# Fitting a nanobody to an Arm DNA-binding domain

A surface that mixes oily side chains with polar groups poses a chemical problem: a binder must shield the former from water without leaving the latter short of partners. Here that surface spans helices, strands and loops of an Arm DNA-binding domain-containing protein from Muribaculaceae. All structures and outcomes below are computed predictions, untested by experiment.

Target: MSKSTLKIRFFLRRNHVYADGTCCIMTRITINGENTNFSSKLNVNPKLWDTKQGKVSGKSKVATELNGLMSDMESSIRQMYFDSTTVRDSRYSLKK

Starting nanobody: EVQLVESGGGLVQAGGSLRLSCVASGIELKDQANAWYRQPPGNERDWVATILGKIVLYADSVKGRFTVSRDNAKNTLYLQMNSLEPEDTATYYCWDVQEKIWGQGTLVTVSS

Backbone model:
């Protein structure tokens, strides 16, 4: 039985800049070496993007709101992944 | 306005099959992550499956029996349910991850 792995990363689609100068924040999900990308439906000024951390820089209202939305999306996906890979323990009713 | 409308529920005998549909308006499903949830009578909503681009995640209880697909031309998410069991009886809901909206649900009843 191979171990299952999950990696979630956010990155900017820098090759497509909107009229207001912002770029789309993309979500990359890797499961067992297989990748898929989809739009987070969030846009940000690329000057505010921290590529190394995969998040918006600083503590502005914009940064706090965008990073919070990204964190919520990541948490939701991680829970679904956990539920998809976990044999249910009968002592706890996540599904039962 | 973004809306999700489920259909295809009904009464089916154990061992049977059903295909549920979730038609979206106000968004294009090709850009979304979408999920199916179900709420058994008298219980909380349980996660069933999620499509994340080309990857689909399934709850352990439905693996091998349920299949999610999406028809982008019809803007429709599907749930193919095979080998149905009475425990699959629930109202089934479509959920959009980015928009955080639910459909109204479609009832599936599996009789023994």
């Amino acid at each position: 039985m191979s171990k299952s792995t999950l990696k979630i990363r956010f990155f900017l689609r820098r090759n497509h800049v909107y009229a207001d100068g912002t770029c789309c924040i993309m979500t990359r999900i890797t499961i067992n070496g297989e990748n898929t990308n989809f739009s987070s439906k969030l846009n940000v000024n690329p000057k505010l993007w921290d590529t190394k951390q995969g998040k918006v820089s600083g503590k502005s209202k914009v940064a706090t709101e965008l990073n919070g939305l990204m964190s919520d999306m990541e948490s939701s996906i991680r829970q679904m992944y956990f539920d998809s890979t976990t044999v249910r323990d009968s002592r706890y009713s996540l599904k039962k | 306005e973004v809306q999700l409308v489920e259909s295809g529920g009904g009464l089916v005998q154990a061992g049977g099959s059903l295909r549920l549909s979730c038609v979206a308006s106000g968004i294009e499903l090709k850009d979304q992550a979408n999920a199916w949830y179900r709420q058994p009578p008298g219980n909380e909503r349980d996660w069933v499956a999620t499509i994340l681009g080309k990857i689909v995640l399934y709850a352990d209880s439905v693996k091998g029996r349920f299949t999610v697909s999406r028809d982008n031309a019809k803007n429709t998410l599907y749930l193919q349910m095979n080998s149905l069991e009475p425990e699959d009886t629930a109202t089934y809901y479509c959920w959009d991850v980015q928009e955080k909206i639910w459909g109204q649900g479609t009832l599936v009843t599996v009789s023994s």

Numbering runs sequentially along each chain, not by an antibody scheme. Each trial applies swaps to the baseline, the best design so far.

## The CDR3 edge and the CDR2 patch

Consider p.Lys100Arg in CDR3. Relative to the baseline, predicted affinity is raised. Lys100 forms a salt bridge with target Asp72, whereas arginine only grazes it, so local contacts do not explain the gain. Elsewhere, binder Asp60 gains a hydrogen bond to the backbone of target Arg88. Arg100 joins the baseline.

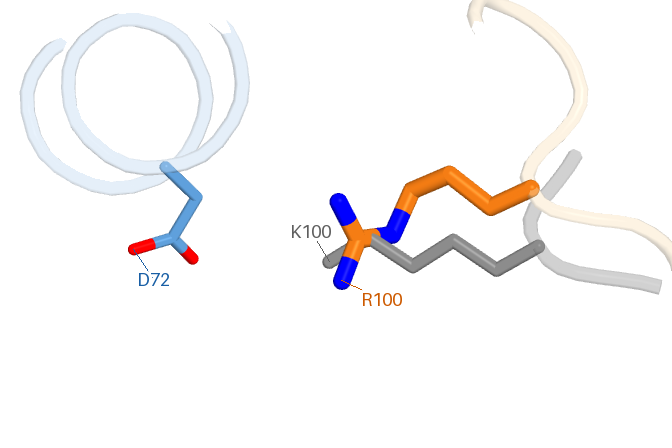
The p.Lys100Arg swap beside target Asp72, with the old side chain gray, the new one orange and target residues blue, as in all close-ups. Only one of the repeated predictions is pictured each time, with dashes for its possible hydrogen bonds; only those that persist from model to model count as bonds in the text.

The next trial pairs p.Gly53Leu with p.Leu57Val in CDR2, and the variant is predicted to bind far worse. Gly53 brushes target Thr36, while Leu57 rests on target Ile31, Met80 and Ser84. The variant has no reliable pose. Crowding at 53 or lost reach at 57 could be responsible.

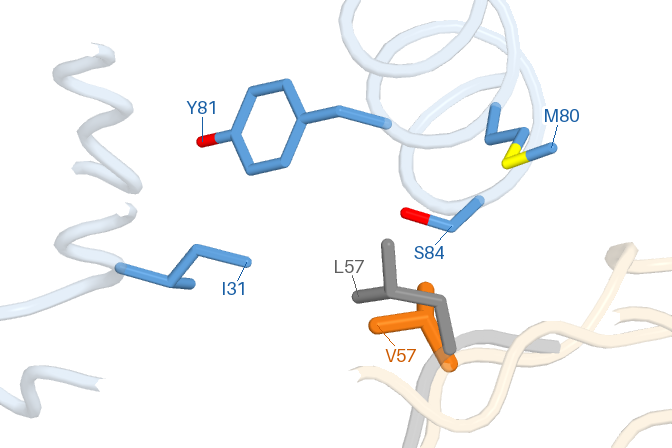
The p.Leu57Val swap, laid onto the earlier pose, with target Ile31, Met80, Tyr81 and Ser84.

If p.Glu99Arg is applied to CDR3, binding is expected to stay about flat. Glutamate hardly meets target Lys41, and arginine lies against it. The added contact puts like charges together, which may offset any benefit. Glu99 stays.

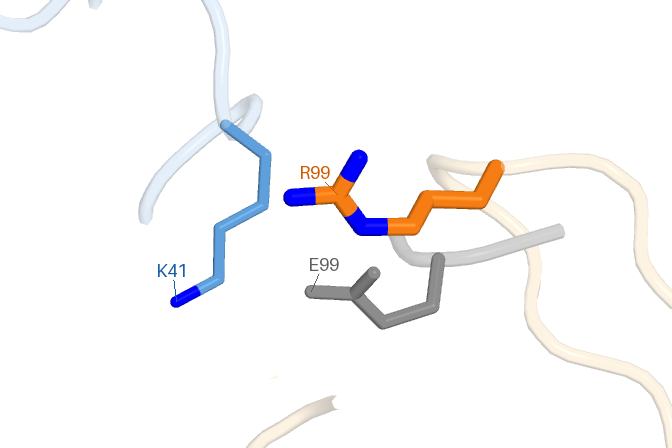
The p.Glu99Arg swap beside target Lys41.

The complex bearing p.Thr50Ser and p.Leu52Asp in CDR2 is predicted to be much looser than the baseline. Thr50 contacts target Met80 and Leu52 contacts target Ile29, but the variant cannot be placed with confidence. Serine removes a methyl group and aspartate brings charge to an oily patch; either could be costly.

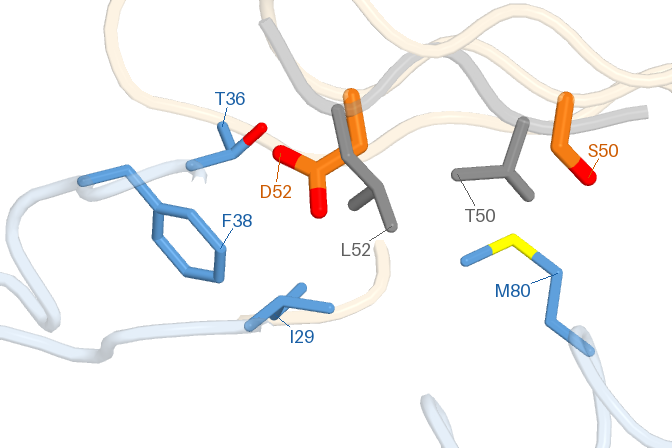
The p.Leu52Asp and p.Thr50Ser swaps with target Ile29, Thr36, Phe38 and Met80.

Predicted affinity for p.Leu52Lys alone goes down. The binder adopts a different pose, with Lys52 against target Met80 instead of Ile29. Together with the aspartate trial, this suggests that charge of either sign suits position 52 poorly.

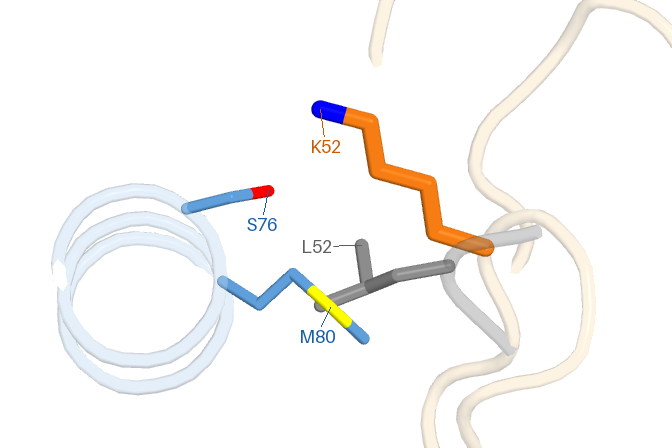
The p.Leu52Lys swap, with the old binder laid onto the new pose, near target Ser76 and Met80.

## The target strands and the binder loops

Consider p.Ile55Phe in CDR2 together with p.Arg100Ser. Predicted affinity is essentially unchanged. The ring keeps isoleucine's contacts with target Ile31, Glu34 and Thr36 and adds Ile29 and Asn35, while Ser100 has no lasting partner. The effects may cancel, or both may be small. Neither swap is kept.

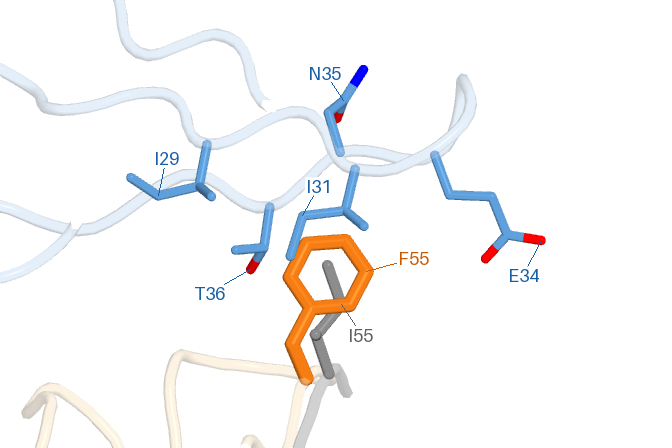
The p.Ile55Phe swap with target Ile29, Ile31, Glu34, Asn35 and Thr36.

With p.Ile27Val in CDR1, the binder is predicted to hold the target about as well as before. Isoleucine makes no persistent contact, and valine only skims target Lys41, so the lost carbon probably matters little. Ile27 stays.

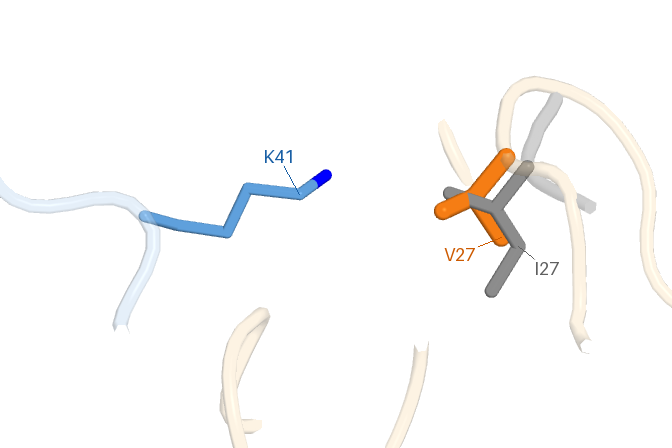
The p.Ile27Val swap near target Lys41.

If p.Gly53Ser and p.Ile55Val are applied to CDR2, modelled binding goes down. Ser53 meets target Thr36 more fully than glycine does. However, Val55 loses target Glu34 and only grazes Ile31 and Thr36. Valine may be too short, although adding a side chain at 53 could also hurt.

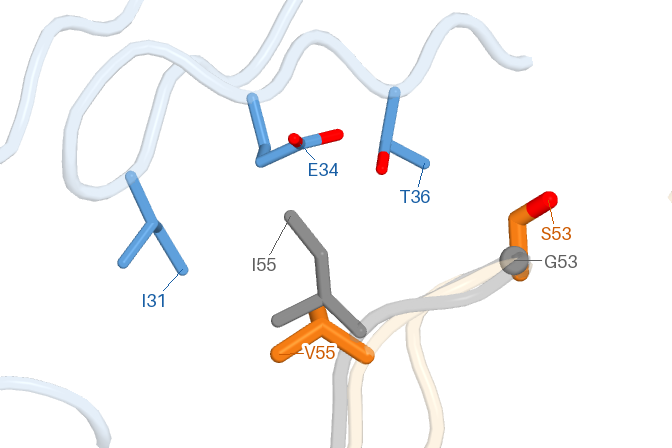
The p.Ile55Val and p.Gly53Ser swaps with target Ile31, Glu34 and Thr36.

## The hydrophobic face around target Phe38

The complex bearing p.Ala33Leu in CDR1 and p.Val97Leu in CDR3 is predicted to be tighter than the baseline. Position 33 trades target Phe38 for the helix residues Ile77 and Met80. Position 97 keeps target Met73 and adds Phe38 and Ile77, while binder Trp95 gains target Met80. The longer side chains plausibly fill oily space between strand and helix, though their separate contributions are unknown. Both join the baseline.

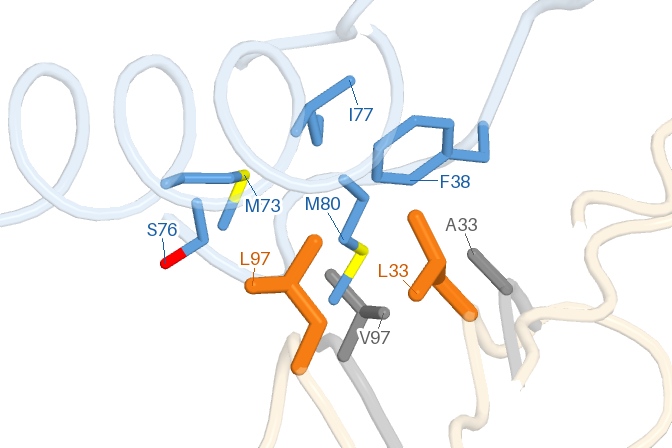
The p.Val97Leu and p.Ala33Leu swaps with target Phe38, Met73, Ser76, Ile77 and Met80.

Predicted affinity for the CDR2 pair p.Leu52Val and p.Ile55Leu goes up. Each keeps its target partners: Thr36 and Phe38 for position 52, and Ile29, Ile31 and Thr36 for 55. Binder Leu33 exchanges target Met80 for Phe38, and binder Asp60 gains a backbone-to-backbone hydrogen bond with target Asp83. Reshaping the side chains may let the binder settle more comfortably, though the contacts do not single out a cause. Both swaps are carried forward.

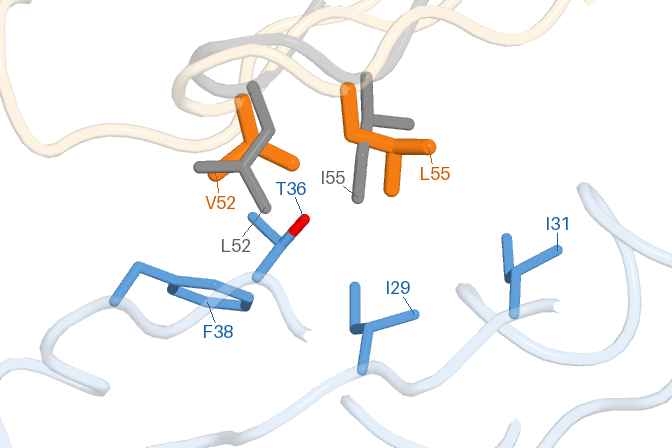
The p.Ile55Leu and p.Leu52Val swaps with target Ile29, Ile31, Thr36 and Phe38.

## The rim near target Lys41 and the adjoining core

Consider p.Gln32Tyr in CDR1 with p.Val56Thr in CDR2. Predicted affinity is lowered. Gln32 hydrogen-bonds to target Lys41, whereas tyrosine merely leans on it. Neither residue at 56 makes steady contact, so the lost bond is the likelier cause, though an indirect effect of threonine remains possible.

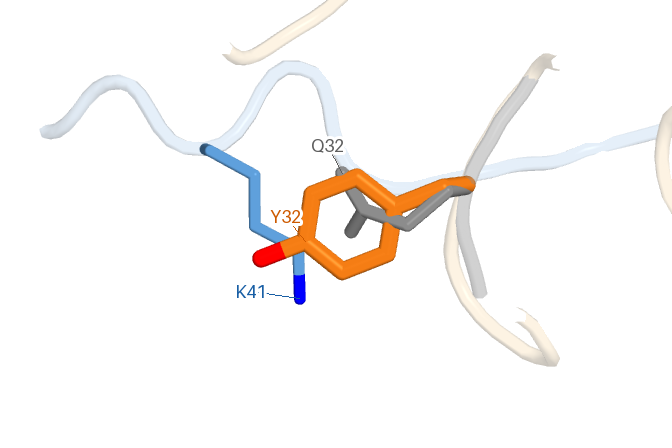
The p.Gln32Tyr swap beside target Lys41.

The variant with p.Leu33Ile and CDR3's p.Gln98Pro is predicted to bind far worse. Gln98 lies against target Phe38, Ser40 and Lys41 and hydrogen-bonds to the backbone of Ser39. Proline, which cannot donate a hydrogen bond, touches target Met73 instead. Ile33 trades target Ile77 for Ile29, the pose shifts, and binder Gln32 loses its bond to target Lys41. Either swap could drive the disruption.

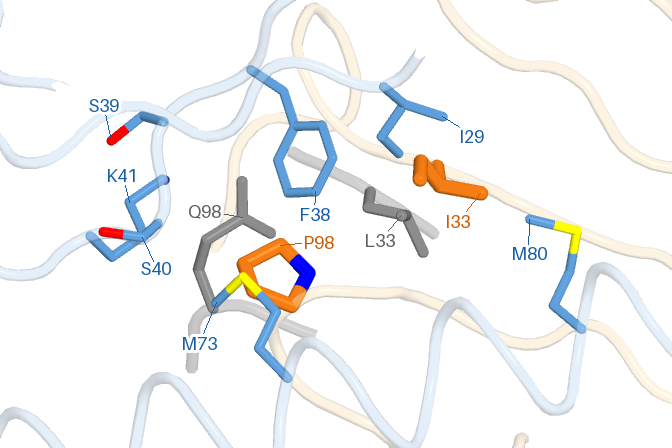
The p.Gln98Pro and p.Leu33Ile swaps with target Ile29, Phe38, Ser39, Ser40, Lys41, Met73 and Met80.

If p.Leu57Thr and p.Leu97Ile are applied, binding is expected to fall sharply. In the baseline, Leu57 contacts target Ser84, and Leu97 contacts target Phe38 and Met73. No dependable pose emerges for the variant. Both replacements branch next to the backbone, which may fit less well than leucine's more distant fork.

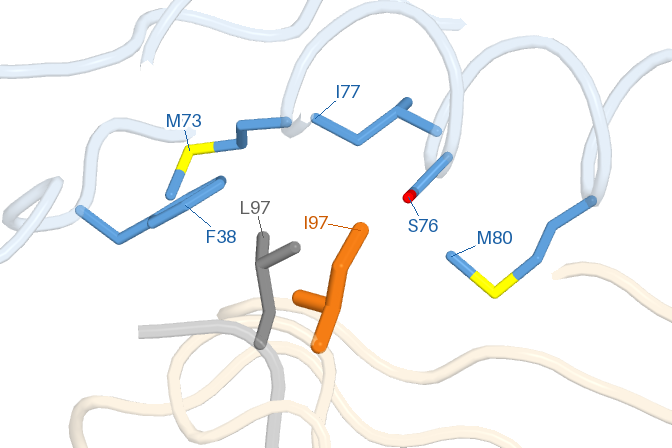
The p.Leu97Ile swap with target Phe38, Met73, Ser76, Ile77 and Met80.

The complex bearing p.Leu33Ile and CDR2's p.Tyr58Asn is predicted to be much looser. Ile33 keeps target Phe38 but loses Ile77, and binder Leu97 and Gln98 both lose target Phe38. Position 58 only brushes target Asp83 and Ser84, before and after. Both Ile33 variants lose that helix contact, suggesting that leucine's shape matters, although isoleucine is never tried alone.

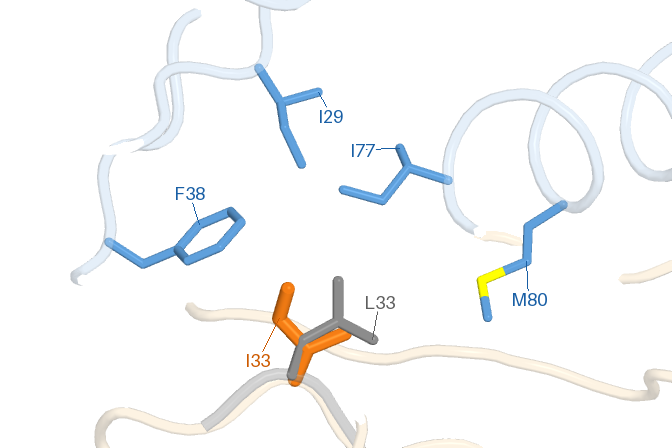
The p.Leu33Ile swap with target Ile29, Phe38, Ile77 and Met80.

## CDR2 and the CDR1 flank

Predicted affinity for p.Val52Met with p.Tyr58His goes down. Met52 keeps target Thr36 but trades Phe38 for Ile29, while His58 retains only a glancing contact with target Ser84. Oiliness alone may not suffice at 52, though losing Tyr58, as in the previous trial, could also contribute.

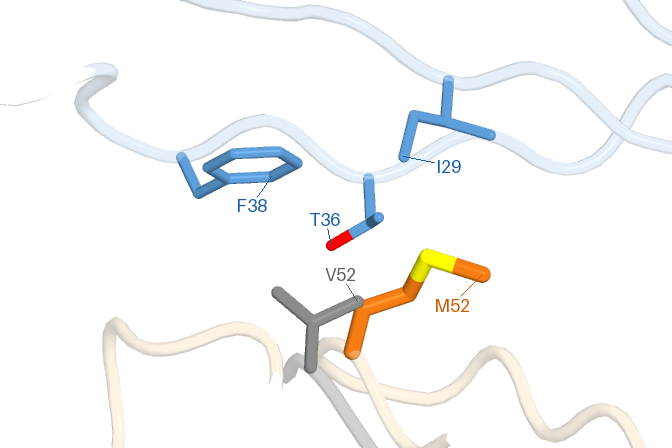
The p.Val52Met swap with target Ile29, Thr36 and Phe38.

Consider p.Gln32Trp with p.Leu57Ala. Predicted affinity is greatly lowered. The swaps replace the glutamine bonded to target Lys41 and the leucine resting on target Ser84, and the variant's pose is uncertain. A bulky ring at 32 or a gap at 57 could explain it; each echoes earlier paired trials.

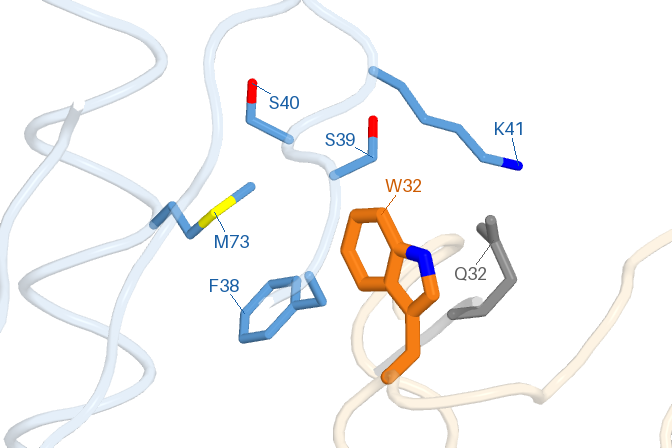
The p.Gln32Trp swap with target Phe38, Ser39, Ser40, Lys41 and Met73.

With p.Glu28Asn in CDR1, predicted binding is about the same. Neither side chain holds a contact with the target, so removing the charge appears to matter little. Glu28 stays.

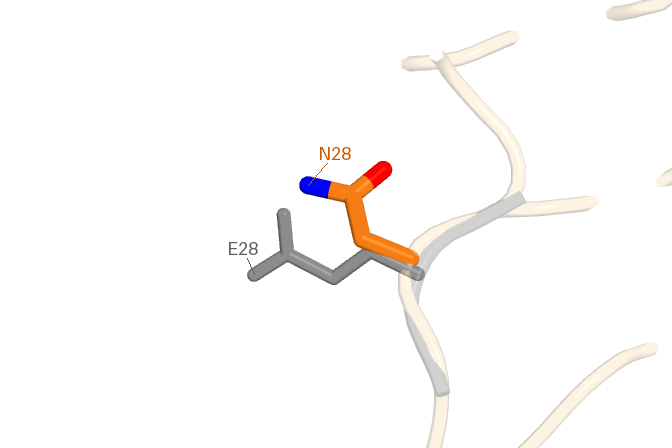
The p.Glu28Asn swap, with no target residue close enough to be drawn.

## The whole interface

The best design carries p.Ala33Leu, p.Leu52Val, p.Ile55Leu, p.Val97Leu and p.Lys100Arg. It is predicted to bind far better than the starting nanobody, with a confidently modelled interface.

Final nanobody: EVQLVESGGGLVQAGGSLRLSCVASGIELKDQLNAWYRQPPGNERDWVATIVGKLVLYADSVKGRFTVSRDNAKNTLYLQMNSLEPEDTATYYCWDLQERIWGQGTLVTVSS

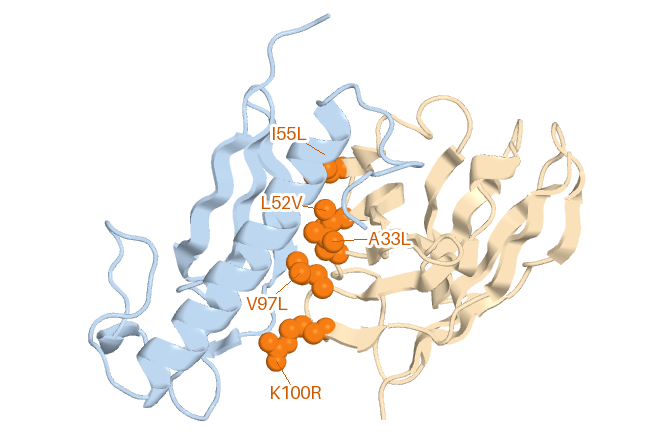
The final complex, with the target pale blue, the binder pale orange and side chains that differ from the start as orange spheres.

The predictions favor well-fitted aliphatic side chains at the center. Binder Leu33 and Leu97 cover target Phe38, Ile77 and Met73, while Val52 and Leu55 cover the strand residues Ile29, Ile31, Thr36 and Phe38. Binder Trp47, Thr50 and Trp95 surround target Met80, and Leu57 reaches target Ser84.

At the rim, they favor hydrogen-bonding side chains: binder Gln32 for target Lys41, and Gln98 for the backbone of target Ser39. Framework Asp60 and Lys63 bond to the backbone of target Asp83 and Ser84. Arginine is preferred to lysine at binder position 100, where it ends up against target Leu69.

On the binder, the predictions argue most directly against charge at 52. With less certainty, because the swaps come in pairs, they also disfavor methionine at 52, shortening 55 or 57, isoleucine at 33 or 97, aromatic rings at 32, proline at 98, and replacing Gly53 or Tyr58.